Engineer: What surface of the target does this nanobody cover?

Analyst: It lies across strands bearing positively charged side chains and reaches the nearby loops and a hydrophobic spot on a helix. The target is a bacterial NADH:ubiquinone oxidoreductase intermediate-associated protein 30 domain-containing protein, possibly just one domain of it. All structures and outcomes here are computed predictions, untested by experiment.

Engineer: The target's sequence is: MGTPARGSTSMTRQHHPLHHDPTEANAHWRSADDRVMGGVSVGEIKPQIIENTACTCLSGRVSLDNRGGFIQMKWPFESPFDASAYTGVFLDAWGNEETYNVHLRTHQLWLPWQSFRHSFNTNPAWQRFYLPFDEFTPHKTQAKLNLSRLKTLAIVAIGRAFTAEVCIKQLGFYTD

The starting nanobody, numbered sequentially along its chain, is: EVQLVESGGGLVQAGGSLRLSCVASGISIGLDDMAWYRQPPGNERDWVATIGSGRTGYADSVKGRFTVSRDNAKNTLYLQMNSLEPEDTATYYCWDFDWAIWGQGTLVTVSS

The first mutant has G52Y and S53K in CDR2. What happens?

Analyst: Gly52 has no consistent contact, while Ser53 hydrogen-bonds to the backbone of target His107. The modelled interface deteriorates, so the starting design stays. No reliable pose emerges. The larger side chains may crowd the target's loop, though neither can be blamed individually.

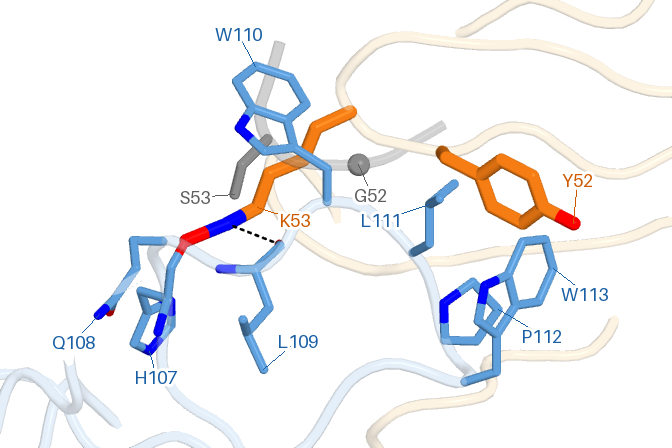
G52Y and S53K near target His107 through Trp113, with old side chains gray, new ones orange and target residues blue. These views use one predicted model apiece and draw its polar contacts as dashes; a bond that most other predictions lack is treated as absent in the text.

Engineer: What about S53T with D98E in CDR3?

Analyst: Ser53 has that backbone bond, and Asp98 forms a salt bridge with target Lys151 and rests against Thr152. The modelled interface improves, and both replacements are kept. Thr53 only grazes the target, but Glu98 pairs with both target Arg105 and Lys151 and hydrogen-bonds to Thr152. Glutamate's extra reach plausibly helps, although its effect isn't isolated.

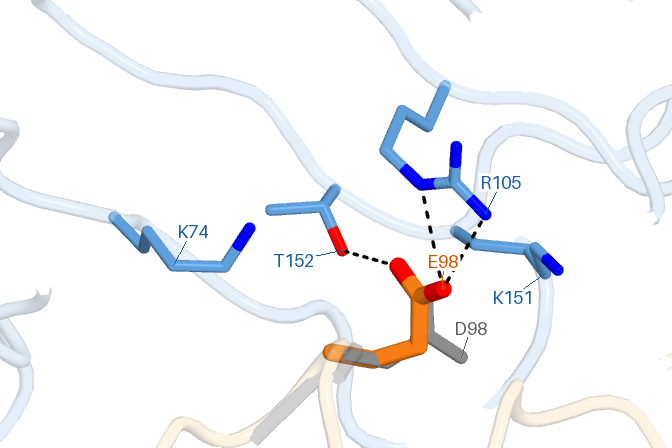
D98E beside target Lys74, Arg105, Lys151 and Thr152.

Engineer: And R55L with F97L?

Analyst: Arg55 in CDR2 lies against target Trp110, and Phe97 in CDR3 meets target Pro112 while its backbone bonds to Lys74. Relative to the best design so far, the modelled interface deteriorates. Both leucines preserve those contacts, and new framework contacts appear, but binder Leu31 and Tyr37 lose hydrogen bonds. Those losses may outweigh the gains.

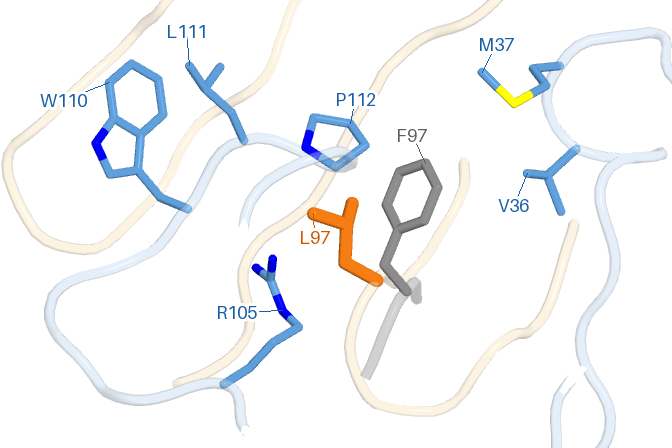
F97L near target Val36, Met37, Trp110 and Pro112.

Engineer: How do D32V and W99V fare?

Analyst: Asp32 in CDR1 just brushes target Lys151, whereas Trp99 in CDR3 spreads across target His28, Pro76 and Glu78. The modelled interface deteriorates sharply, leaving no dependable pose. Valine probably cannot cover the surface that tryptophan's rings do, though D32V may contribute.

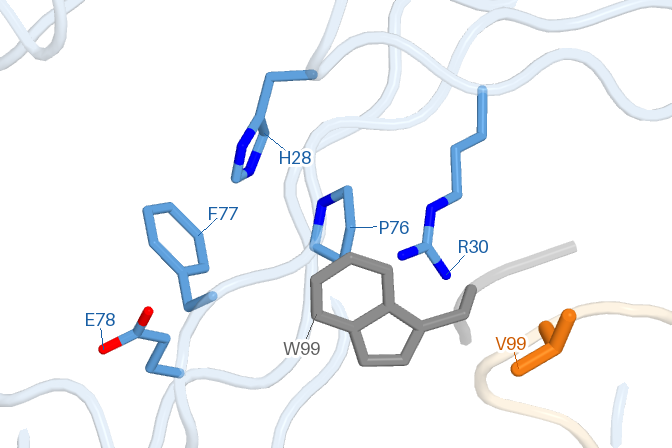
W99V near target His28, Pro76, Phe77 and Glu78.

Engineer: What follows from D33F and E98T?

Analyst: Asp33 in CDR1 forms a salt bridge with target Arg105 and contacts Trp110; Glu98 engages target Arg105, Lys151 and Thr152. There is a large deterioration in the modelled interface, and the binder cannot be placed with confidence. Removing both acids probably leaves the target's positive patch without partners.

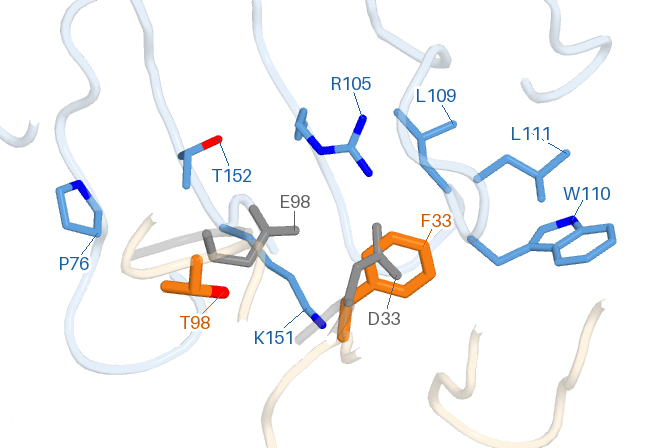
D33F and E98T near target Arg105, Trp110, Lys151 and Thr152.

Engineer: Suppose the pair is D33M and W99H.

Analyst: Asp33 starts against target Arg105 and Trp110, and Trp99 against the patch around target Pro76. Again the modelled interface deteriorates greatly, with no trustworthy pose. Methionine cannot form a salt bridge and histidine offers less surface than tryptophan, so either could be responsible.

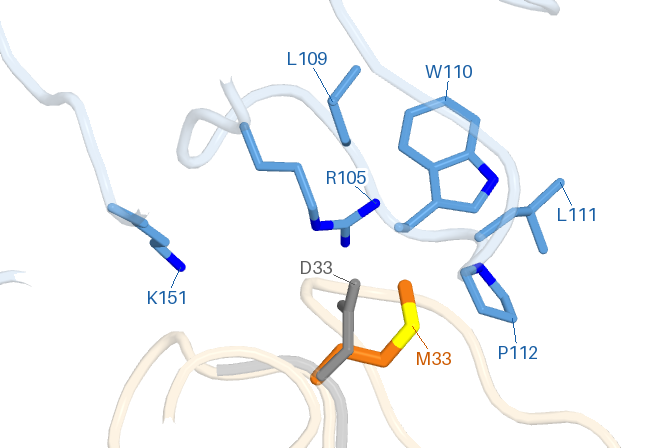
D33M near target Arg105, Trp110 and Leu111.

Engineer: What does A100Q do alone?

Analyst: Ala100 in CDR3 lightly touches target Arg30, Ser31, Ala32 and Lys74. The modelled interface deteriorates severely, and no clear pose remains. Alanine's faint contacts may reflect a tight space, with too little room for glutamine.

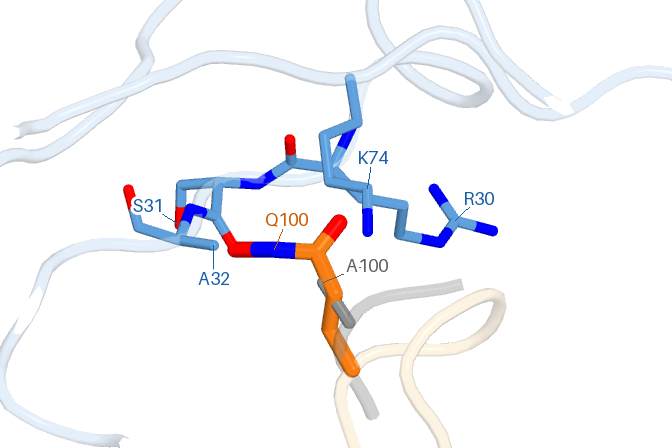
A100Q beside target Arg30, Ser31, Ala32 and Lys74.

Engineer: And E98Y with I101D?

Analyst: Glu98 holds its salt bridges to target Arg105 and Lys151, while Ile101 in CDR3 skims target Arg30. This mutant's modelled interface deteriorates steeply, without a settled pose. Tyrosine is bulky and lacks the charge that suits this patch, a likely cost, but the new aspartate's share is unknown.

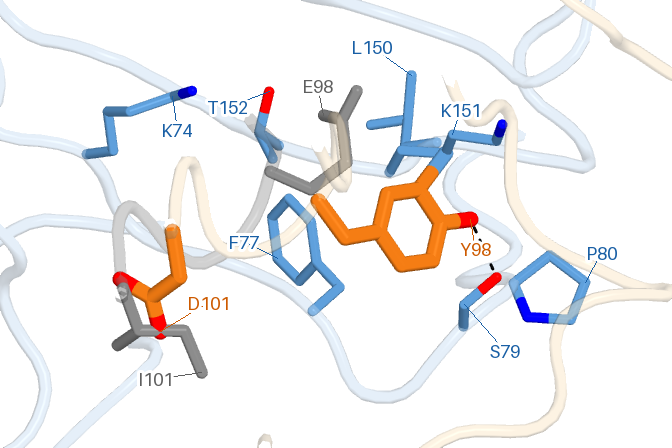
E98Y and I101D with target Lys74, Phe77, Lys151 and Thr152.

Engineer: How about W95Y?

Analyst: Trp95 in CDR3 rests on target Val36. The modelled interface is essentially unchanged, so tryptophan stays. Tyr95 covers the same valine, suggesting that either aromatic ring serves, although binder Trp99 loses contact with target His28.

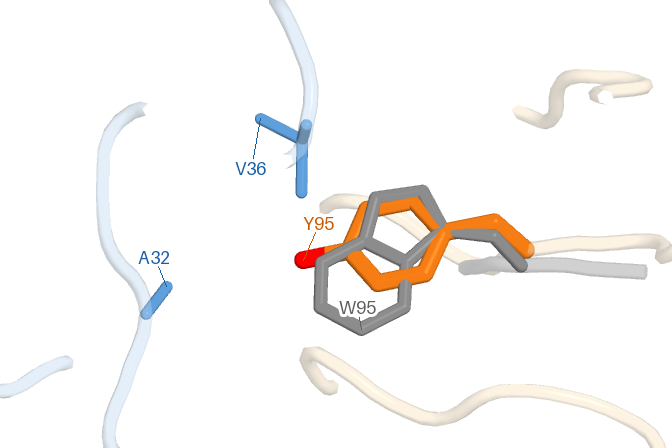
W95Y beside target Ala32 and Val36.

Engineer: What happens with D32N and D33N?

Analyst: Asp32 hardly reaches target Lys151, and Asp33 has its salt bridge to target Arg105 and its contact with Trp110. The modelled interface improves, making this the best design so far. Asn32 remains peripheral. Asn33 hydrogen-bonds to target Arg105 and the Trp110 backbone, and leans on Leu111. Neutral hydrogen bonding apparently can stand in for charge here, though the two replacements' effects can't be separated.

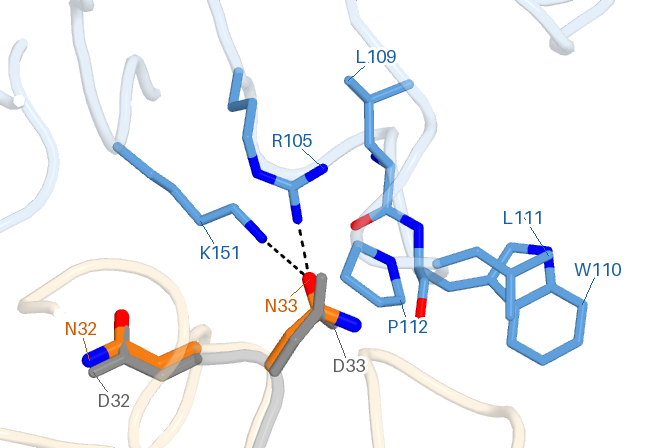
D32N and D33N near target Arg105, Trp110, Leu111 and Lys151.

Engineer: From there, what do G52S and F97W do?

Analyst: Gly52 grazes target Trp110, and Phe97 contacts target Pro112 and, through its backbone, Lys74. The modelled interface holds about level, and neither replacement is kept. Ser52 bonds to the backbone of target Trp110, while Trp97 covers target Val36, Met37 and Pro112 but loses the Lys74 bond. Gains and losses may cancel.

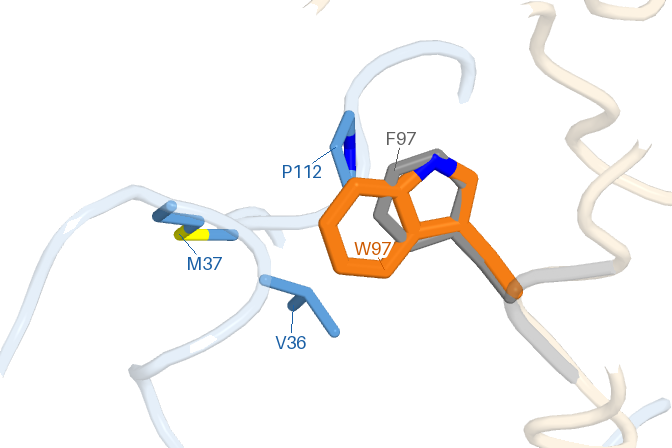
F97W beside target Val36, Met37 and Pro112.

Engineer: And T53Q with A100M?

Analyst: Both old residues make only glancing contacts, Thr53 with target His107 and Trp110, and Ala100 with target Arg30 through Ala32 and Lys74. The modelled interface deteriorates heavily, and the binder's placement becomes uncertain. Crowding at binder position 100 would fit the A100Q result, although Gln53 may also interfere.

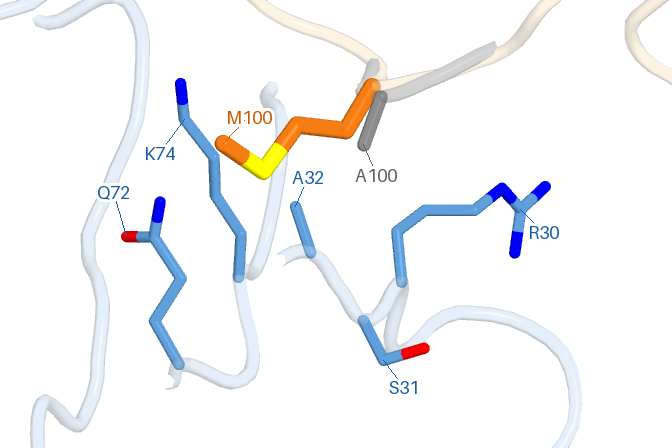
A100M near target Arg30, Ala32, Gln72 and Lys74.

Engineer: What about E98K and A100L?

Analyst: Glu98 pairs with target Arg105 and Lys151, and Ala100 sits close to target Lys74. A severe deterioration of the modelled interface follows, with no credible pose. Lysine would bring positive charge to a positive patch, and leucine adds bulk where space seems short. Either could account for it.

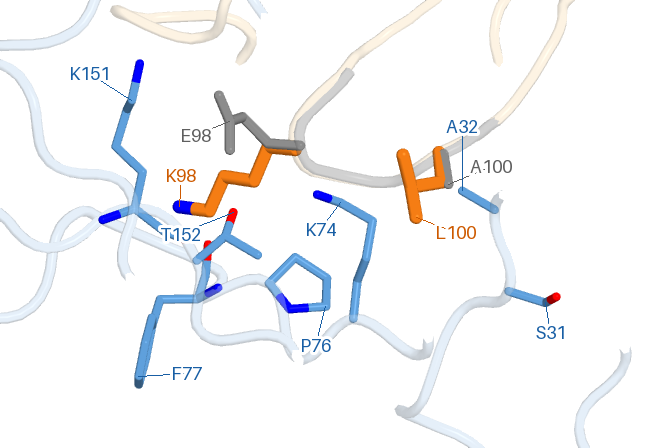
E98K and A100L laid onto the earlier design's pose, near target Ala32, Lys74, Lys151 and Thr152.

Engineer: How does N33T fare?

Analyst: Asn33 bonds to target Arg105 and the Trp110 backbone and touches Leu111. The modelled interface improves, and threonine is carried forward. It retains both bonds and now lies against target Trp110. Binder Ile27 and Ser28 gain contacts at target Glu78 and Ser79, while binder Tyr37 and Phe97 each give up an interaction. The compact polar side chain may let CDR1 settle more favorably.

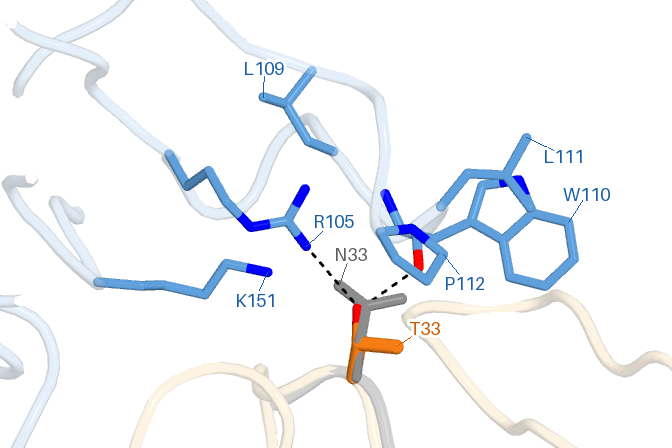
N33T near target Arg105, Trp110 and Leu111.

Engineer: And T33I at the same position?

Analyst: Thr33 has those bonds to target Arg105 and the Trp110 backbone. With isoleucine, the modelled interface deteriorates sharply. Ile33 touches target Trp110, Leu111 and Pro112 but makes neither bond, and the contacts from binder Ile27 and Ser28 disappear. Since both side chains branch alike, the hydroxyl probably matters more than extra hydrophobic surface.

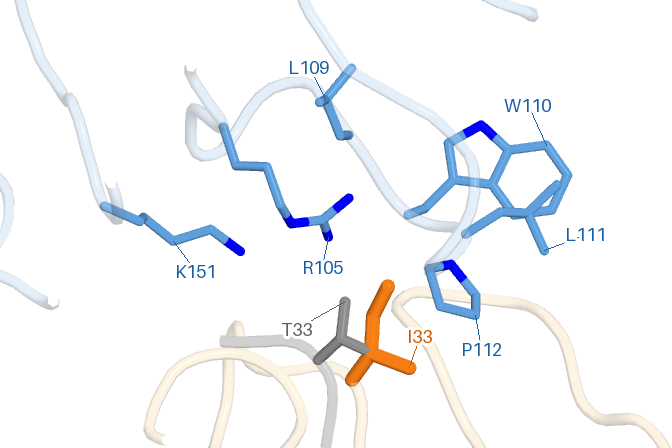
T33I near target Arg105, Trp110, Leu111 and Pro112.

Engineer: What do G30K and T53G give?

Analyst: Gly30 in CDR1 has no lasting contact, and Thr53 skims target His107 and Trp110. The modelled interface improves, so both replacements stay. Lys30 and Gly53 merely brush target Trp110. Binder Tyr37, Glu98 and Ala100 gain packing against target Val36, Arg105 and Lys74 respectively, while binder Ile27 and Ser28 let go. The replaced residues' own contacts don't explain the gain.

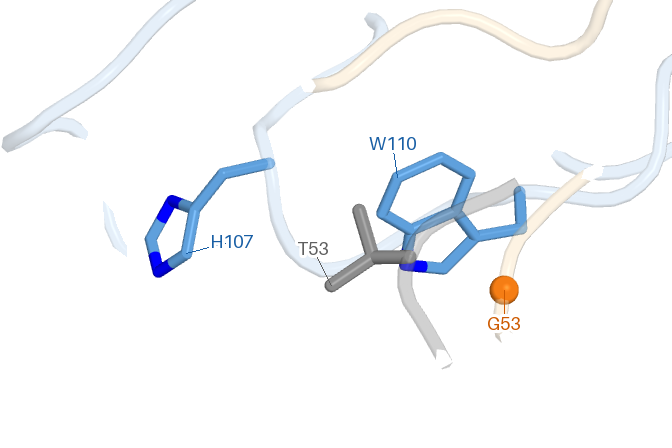
T53G beside target His107 and Trp110.

Engineer: How about G57L with F97Y?

Analyst: Gly57 in CDR2 has no regular partner, and Phe97 rests on target Pro112. The modelled interface deteriorates. Leu57 reaches target Met37, and Tyr97 adds hydrogen bonds, including to target Gln72. But the pose shifts: binder Leu31 loses target Pro80 and Lys151, and binder Thr33 loses its bond to target Trp110. The new contacts seem to come at CDR1's expense.

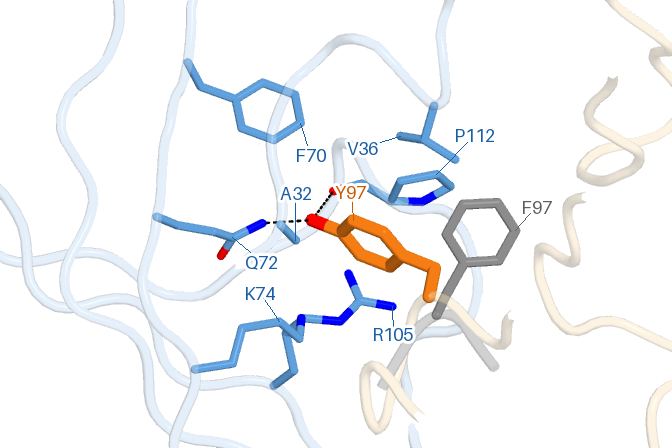
F97Y near target Val36, Gln72, Lys74 and Pro112.

Engineer: And W99D?

Analyst: Trp99 covers target His28, Pro76, Phe77 and Glu78. The modelled interface deteriorates greatly, and no reliable pose survives. Aspartate may repel target Glu78, but loss of the broad ring surface would also fit the valine and histidine mutants.

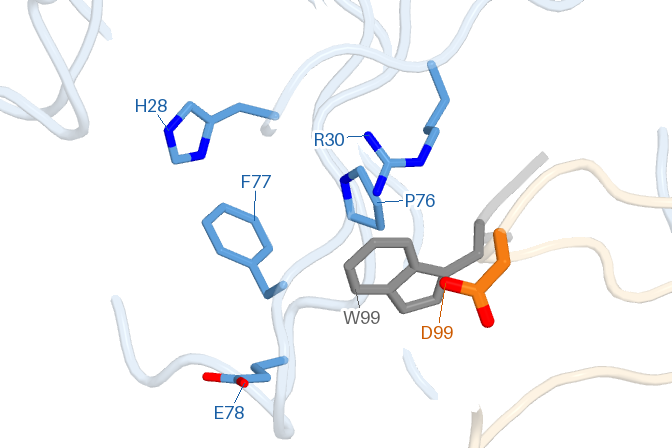
W99D near target His28, Pro76, Phe77 and Glu78.

Engineer: Which design is best overall?

Analyst: The one carrying G30K, D32N, D33T, S53G and D98E relative to the start. Its modelled interface is greatly improved and confidently predicted. Its sequence is: EVQLVESGGGLVQAGGSLRLSCVASGISIKLNTMAWYRQPPGNERDWVATIGGGRTGYADSVKGRFTVSRDNAKNTLYLQMNSLEPEDTATYYCWDFEWAIWGQGTLVTVSS

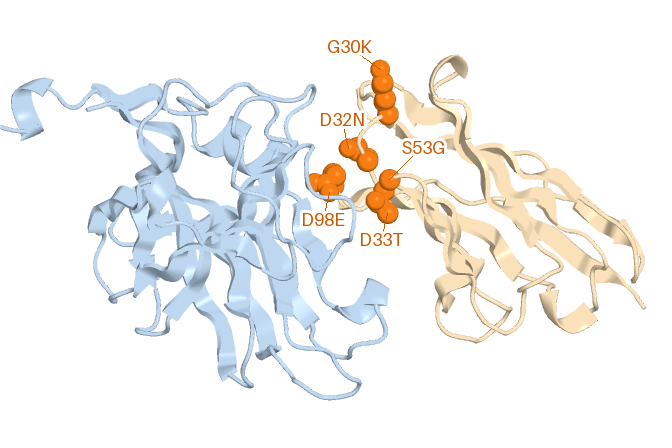
The whole final complex, with the target pale blue, the binder pale orange and side chains that differ from the start as orange spheres.

Engineer: So what does this target want from a binder?

Analyst: The predictions favor glutamate at binder position 98, reaching target Arg105, Lys151 and Thr152, although it never changes alone. They favor tryptophan at 99 over the patch around target Pro76, and a small polar residue at 33, preferably threonine, bonding to the backbone of target Trp110. Binder Tyr37, Trp95 and Trp102 gather around target Val36, with tyrosine about as good at 95. Binder Phe97 covers target Pro112, and binder Leu31 lies against target Pro80 and Trp110.

They also favor keeping alanine at binder position 100 and, less certainly, a small residue at 53. They argue against hydrophobic side chains at 33, losing the acid at 98, shrinking 99 or enlarging 100, and against adding contacts that pull CDR1 away from its partners.